Interviewer: One glutamate on a helix of the target accepts hydrogen bonds from two side chains of the starting nanobody. The target is adenosylmethionine decarboxylase from Emticicia, possibly just one domain, and both chains are numbered sequentially.

Target: MTYSKGLHILAEIDTTAIEALTDYAAAKQLLQKLIEKHRLTIVGEVFANFEGGGFTGVYCLTESHISIHTWPEFGRVTYDVFLSNFRNNNEAIVRDFHQELVAFFQPTALNLNELYR

Starting nanobody: QVQLVESGGGSVQAGGSLRLSCAASGYTLSDYVMGWFRQAPGKEREGVAALVVRSGGTYYADSVKGRFTVSLDNAKNTVYLQMNSLKPEDTALYYCAAANIRDPGGGRGRYYPYWGQGTQVTVSA

A model of the two together, with the target as the first chain:
């Protein structure tokens, strides 16, 4: 059996939608819906709003992880989505998370890196 | 190549409604994210609404939630922005934008490579 590399999308977004960057609740709800849609299993989660603005959040999944970090003072979001391809090809799921997240944040600019690891 | 043409702008009194249209050509419907943006004089362009065509997912700026609705008519290859309960603060040039989910163009960090020329919305007190 050969290890099958998974798709890892890393995104950097500039946005004017500052209110979406100050509290994790709406982003977390979107991630929960996508996790349920794709029948992924949560192993753990950490989400925190920072005093002064911004949030950090991570879902740890049996397939790997999803993370979001925000900087409202710069109108900036970084996120990454990584799902293992061990038992199933999850590439389309990674791309679905990316498409919904990028639309959610209302981007004016995007830098995208795609890796297989 | 995607071409986008907005229409439906105009002048309306506060509390009124308008429906903007964005007619698109040259794209596969399921492969695009569609965005609505606006720019008021002296302000930076801001996102208003987005539609992920494949999933039907819709997203709105907080300033327009509950008042604006984005939708798609597949038969006409047209995206709509229904704007209700309009306020003077909604006065702006409104743009439709599109990005292919498999190849978001721009190549320089822009997410939406395709833009219409805009349609003016003016809301008087």
């Amino acid at each position: 059996m050969t290890y099958s590399k998974g798709l890892h999308i890393l995104a950097e977004i500039d946005t004017t939608a500052i209110e979406a960057l100050t509290d994790y609740a709406a982003a977390k709800q979107l991630l929960q819906k996508l996790i349920e849609k794709h029948r992924l299993t949560i192993v753990g989660e950490v989400f925190a709003n920072f005093e002064g603005g911004g949030f950090t959040g991570v879902y740890c999944l049996t397939e790997s992880h999803i993370s979001i970090h925000t900087w409202p003072e710069f109108g900036r979001v970084t996120y990454d989505v990584f799902l293992s391809n061990f038992r199933n090809n999850n590439e389309a799921i990674v791309r679905d998370f990316h498409q919904e997240l990028v639309a959610f944040f209302q981007p004016t600019a995007l830098n995208l890196n795609e890796l297989y690891r | 190549q995607v071409q986008l043409v907005e229409s439906g702008g105009g002048s309306v009194q506060a509390g009124g409604s308008l429906r903007l249209s964005c007619a698109a050509s040259g794209y596969t419907l399921s492969d695009y994210v569609m965005g609505w943006f606006r720019q008021a004089p002296g302000k930076e362009r801001e996102g208003v609404a987005a539609l992920v065509v494949r999933s039907g997912g819709t997203y709105y700026a907080d300033s327009v939630k509950g008042r604006f609705t984005v939708s798609l008519d597949n038969a006409k290859n047209t995206v709509y922005l229904q704007m209700n309960s309009l306020k003077p603060e909604d006065t702006a040039l409104y743009y439709c934008a599109a990005a292919n989910i498999r190849d978001p163009g721009g190549g320089r960090g822009r997410y939406y490579p395709y833009w219409g020329q805009g349609t003016q919305v003016t809301v008087s007190a």

How do they meet?

Designer: Every structure and binding effect here comes from calculation, not experiment. That glutamate is Glu100, held by the binder's Ser55 and Tyr59 in CDR2. CDR3 reaches from the same helix to the strand carrying the target's Leu110.

Interviewer: What happens with tyrosine in place of the binder's Gly57 and phenylalanine in place of its Tyr111?

Designer: Computed binding drops sharply, and no reliable pose emerges. Gly57 in CDR2 grazed the target's Glu100, while Tyr111 in CDR3 rested on Val102, Pro107 and Leu110. Either mutation could be responsible.

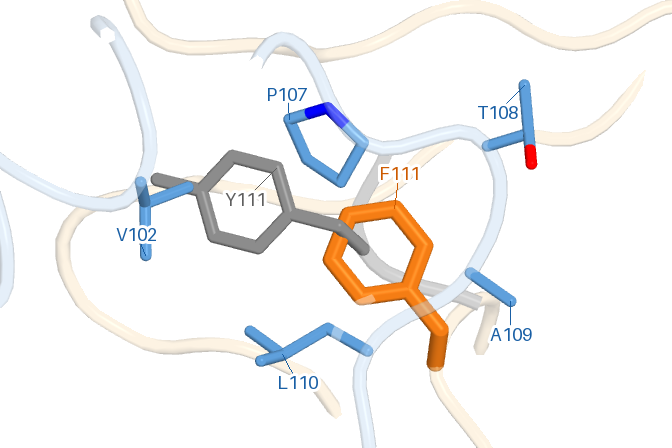
Phenylalanine in place of Tyr111 near the target's Val102, Pro107 and Leu110, with the old side chain gray, the new orange and the target blue. The close-ups each come from a single predicted structure, whose polar contacts are dashed; some don't hold up in repeat predictions, and the text doesn't count them.

Interviewer: And phenylalanine in place of Tyr59?

Designer: That is predicted to impair binding severely. Tyr59 lay against the target's Leu30, Ala103 and Phe104, with a hydrogen bond to Glu100 and a backbone bond to Gln106. Removing only the hydroxyl leaves no credible complex, suggesting that the Glu100 bond anchors the ring.

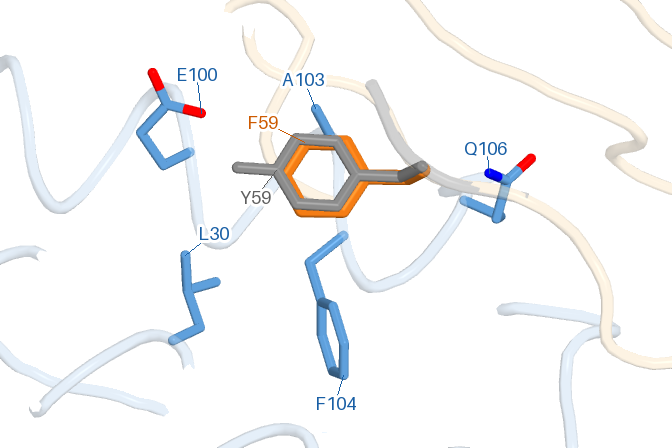
Phenylalanine in place of Tyr59, laid onto the earlier pose beside the target's Leu30, Glu100 and Phe104.

Interviewer: Tyrosine in place of Gly57, with leucine in place of Asp103?

Designer: The mutant scores far below the incumbent, still the starting design, and its placement is uncertain. Asp103 in CDR3 had no stable contact, so suspicion falls on the ring added near the target's Glu100.

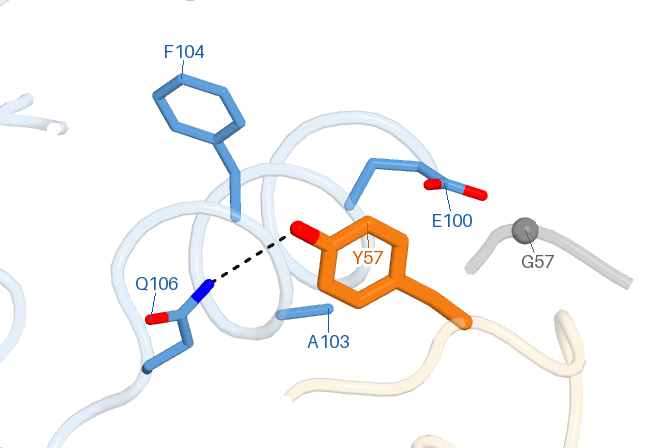
Tyrosine in place of Gly57 near the target's Glu100, Ala103 and Phe104.

Interviewer: What about phenylalanine in place of Tyr59 and glutamine in place of Tyr111?

Designer: Computed binding goes far down, with no dependable pose. Losing the Tyr59 hydroxyl was already enough for that, so we learn little about putting a polar amide against the target's Val102, Pro107 and Leu110.

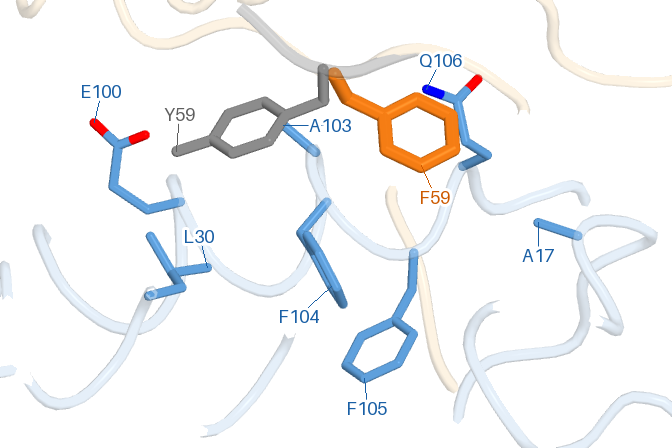
Phenylalanine in place of Tyr59, overlaid on the earlier pose near the target's Leu30, Glu100 and Ala103.

Interviewer: Serine in place of Val33, in CDR1?

Designer: Predicted binding is about the same, so the incumbent stays. Both side chains only brush the target's Ala103, apparently too lightly for polarity to matter.

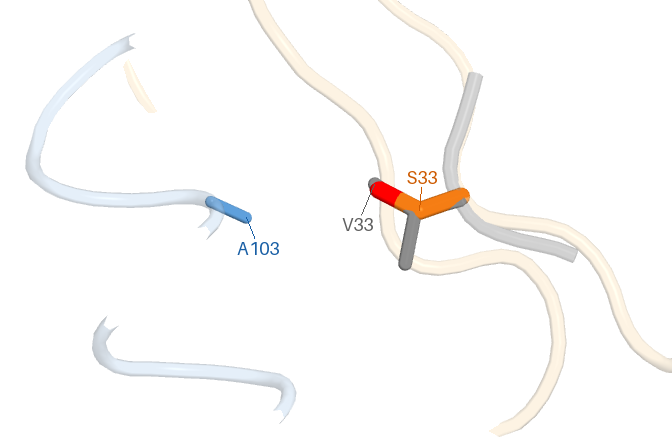
Serine in place of Val33 beside the target's Ala103.

Interviewer: And leucine in place of Asp103 by itself?

Designer: It scores level with the incumbent and isn't kept. Neither residue holds a contact, although the binder's Gly107 gains a backbone bond to the target's Leu112. This points to tyrosine at 57 as the problem in the earlier pairing.

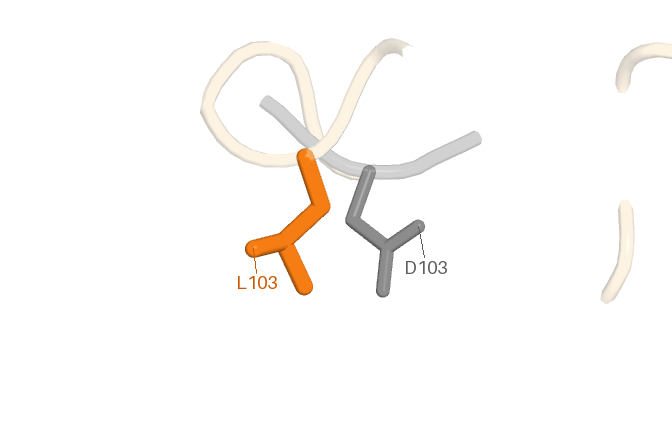
Leucine in place of Asp103, with no target residue close enough to draw.

Interviewer: Arginine in place of Gly57?

Designer: Computed binding falls steeply. A positive charge might seem suited to the target's nearby Glu100, yet the model finds no convincing pose. Probably this spot lacks room for a large side chain, or needs glycine's backbone flexibility.

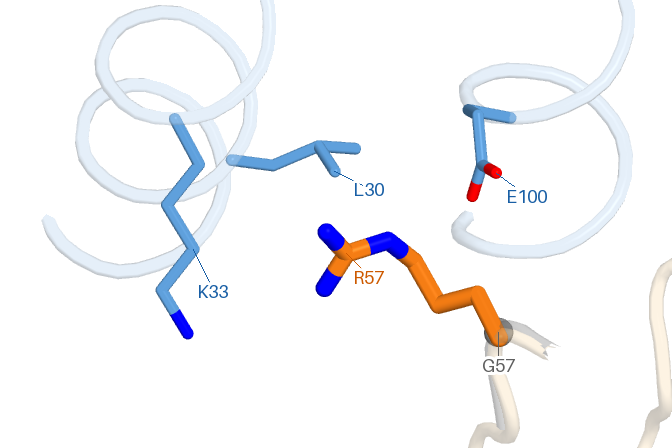
Arginine in place of Gly57 near the target's Leu30, Lys33 and Glu100.

Interviewer: How does serine in place of Gly109 fare?

Designer: It is predicted to impair binding greatly. Gly109 in CDR3 paired backbone to backbone with the target's Leu110, and the mutant has no trustworthy pose. Even a small side chain may hinder that close approach.

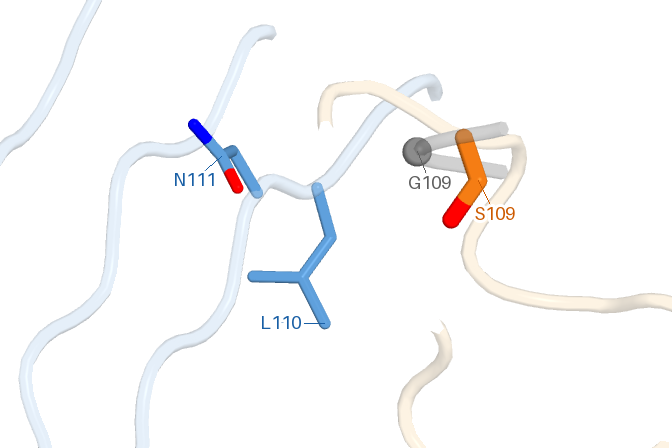
Serine in place of Gly109 by the target's Leu110 and Asn111.

Interviewer: Tyrosine in place of Arg110, plus arginine in place of Tyr111?

Designer: That scores far below the incumbent, without a settled pose. Arg110 only skimmed the target's Thr108, Ala109 and Leu110. A charge on the nonpolar patch Tyr111 covered could be costly, but the two effects can't be separated.

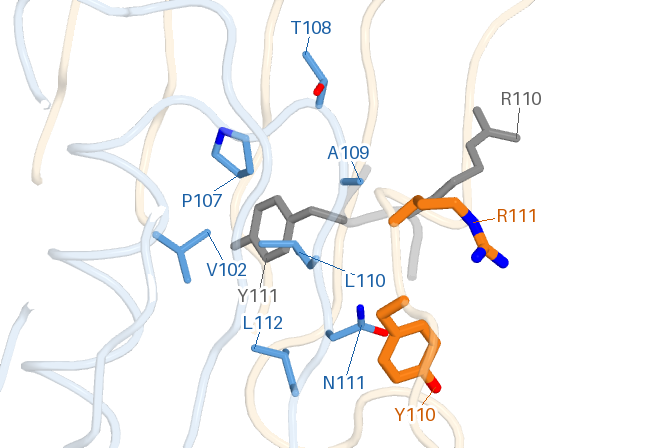
Tyrosine in place of Arg110 and arginine in place of Tyr111, near the target's Val102, Pro107 and Leu110.

Interviewer: Isoleucine in place of Gly109, and leucine in place of Tyr112?

Designer: Computed binding goes down heavily, and the complex can't be placed reliably. Tyr112 had just a glancing contact with the target's Pro107. Given the serine result, branched isoleucine probably disrupts the backbone pairing with Leu110.

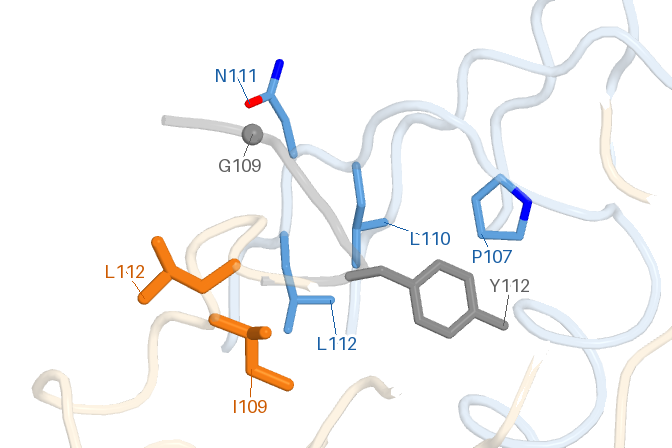
Isoleucine in place of Gly109 and leucine in place of Tyr112, laid onto the earlier pose by the target's Pro107 and Leu110.

Interviewer: Asparagine in place of Arg108, with phenylalanine in place of Tyr111?

Designer: The pair is predicted to improve binding greatly and becomes the incumbent. Phe111 keeps the target's Val102, Pro107 and Leu110, adds Ala109 and forms a backbone bond with Thr108, while the binder's Val48 loses its bond to Gln106. Position 108 of the binder has no steady contact before or after. A ring without a hydroxyl plausibly suits this greasy patch, but neither mutation appears alone, so they share the credit.

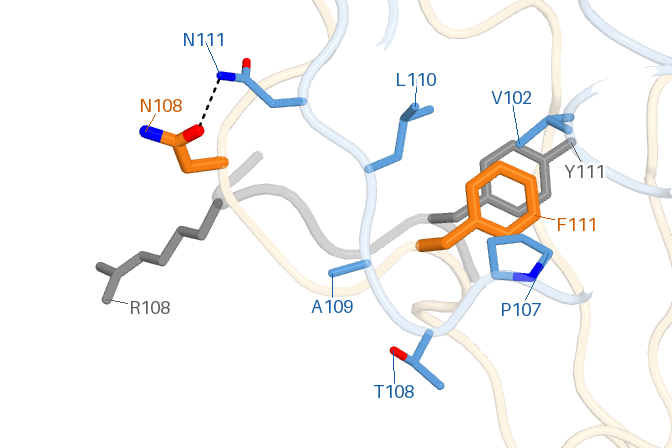
Asparagine in place of Arg108 and phenylalanine in place of Tyr111, along the target's Val102 and Pro107 to Asn111.

Interviewer: From there, methionine in place of Gly106 and valine in place of Phe111?

Designer: Computed binding goes down a long way. Val111 still touches the target's Pro107, Ala109 and Leu110 but loses Val102 and the Thr108 bond. Met106 grazes Leu112, where glycine held nothing. Gains elsewhere, including a salt bridge from the binder's Arg102 to Asp96, don't compensate. Valine may be too short, though methionine could also contribute.

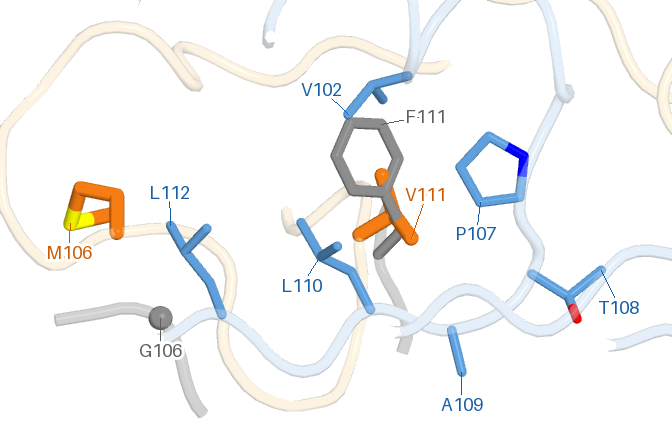
Methionine in place of Gly106 and valine in place of Phe111, near the target's Val102, Leu110 and Leu112.

Interviewer: Leucine in place of Gly57, and tyrosine in place of Phe111?

Designer: The mutant scores far below the incumbent and lacks a reliable pose. It returns a hydroxyl to the target's nonpolar patch, but the starting design docked with that hydroxyl, so bulk beside Glu100 is the likelier cause.

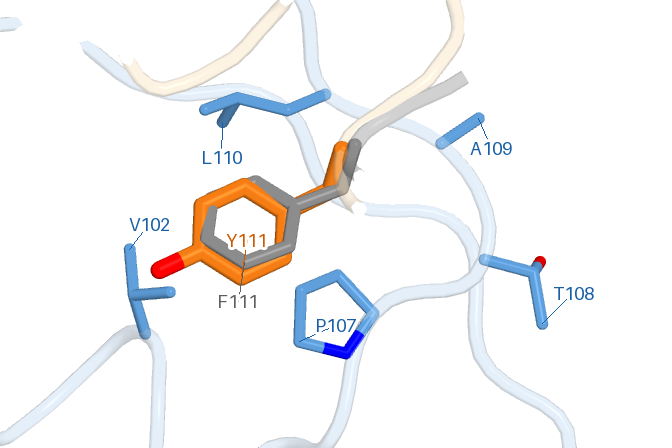
Tyrosine in place of Phe111 by the target's Val102, Pro107 and Leu110.

Interviewer: Valine in place of Ala99, in CDR3?

Designer: Computed binding goes up, and this becomes the incumbent. Alanine made no lasting contact, whereas valine lightly touches the target's Val102, Pro107 and Leu110, perhaps filling space near Phe111. The binder's Val33 gains Val102, and in the framework Phe37 meets Gln106 and Arg45 bonds to Thr16. Backbone bonds from Tyr59 to Gln106 and Gly109 to Leu110 disappear, as does Asp62's contact with Glu19, so a wider shift may contribute.

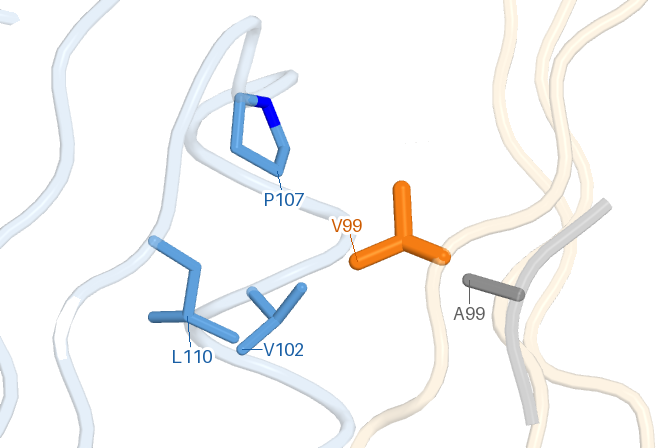
Valine in place of Ala99 facing the target's Val102, Pro107 and Leu110.

Interviewer: Isoleucine in place of Ala50, with aspartate in place of Val52?

Designer: Together they are predicted to impair binding badly, leaving no clear pose. In CDR2, Ala50 sat against the target's Ala103, and Val52 against Gln99 and Glu100. Isoleucine may crowd the helix, and aspartate may repel Glu100.

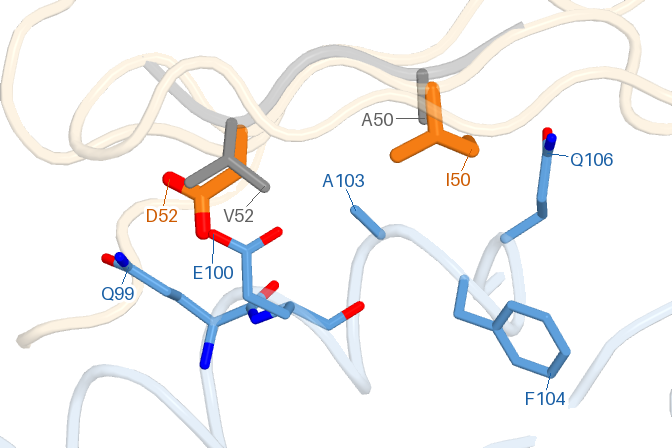
Isoleucine in place of Ala50 and aspartate in place of Val52, laid onto the earlier pose by the target's Gln99, Glu100 and Ala103.

Interviewer: Phenylalanine in place of Tyr112?

Designer: Predicted binding holds steady, and the incumbent remains. Either ring rests on the target's Ala109, so the hydroxyl seems dispensable. New contacts from the binder's Asp103 to Leu112 and Glu114 bring no evident benefit.

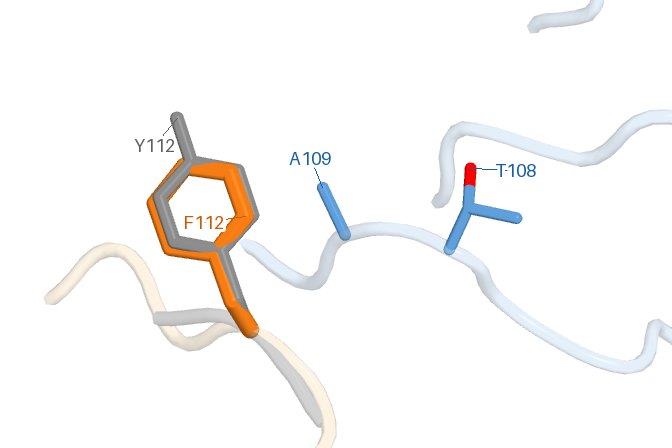
Phenylalanine in place of Tyr112 beside the target's Thr108 and Ala109.

Interviewer: Which design comes out best overall?

Designer: The one with valine in place of Ala99, asparagine in place of Arg108 and phenylalanine in place of Tyr111. Its predicted binding is far above the start's.

Final nanobody: QVQLVESGGGSVQAGGSLRLSCAASGYTLSDYVMGWFRQAPGKEREGVAALVVRSGGTYYADSVKGRFTVSLDNAKNTVYLQMNSLKPEDTALYYCAAVNIRDPGGGNGRFYPYWGQGTQVTVSA

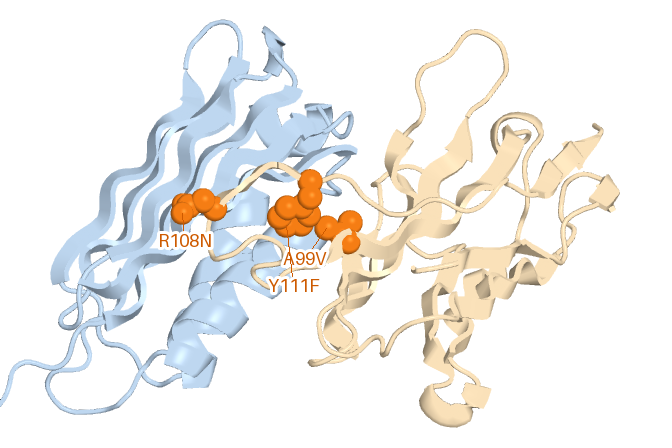
The final complex, with the target pale blue, the binder pale orange and the mutated side chains as orange spheres.

Interviewer: So what does this target want from a binder?

Designer: Against the helix, the predictions favor Tyr59 and Ser55 hydrogen bonding to the target's Glu100, glycine at 57, and compact nonpolar residues at 50 and 52. Around the target's Val102 and Leu110, they favor valine at 99 and phenylalanine at 111, the latter accompanied by Asn108.

They also favor backbone pairing with the target's strand, though the exact partners vary between models. In the confidently predicted final complex, the binder's Gly107, Gly109 and Phe111 pair with Glu114, Leu112 and Leu110, and its Arg110 forms a salt bridge with Asp14.

They argue against bulk at binder position 57, replacing Gly109 or removing the Tyr59 hydroxyl, and, less certainly, against a small or charged residue at 111 or an acid beside the target's Glu100.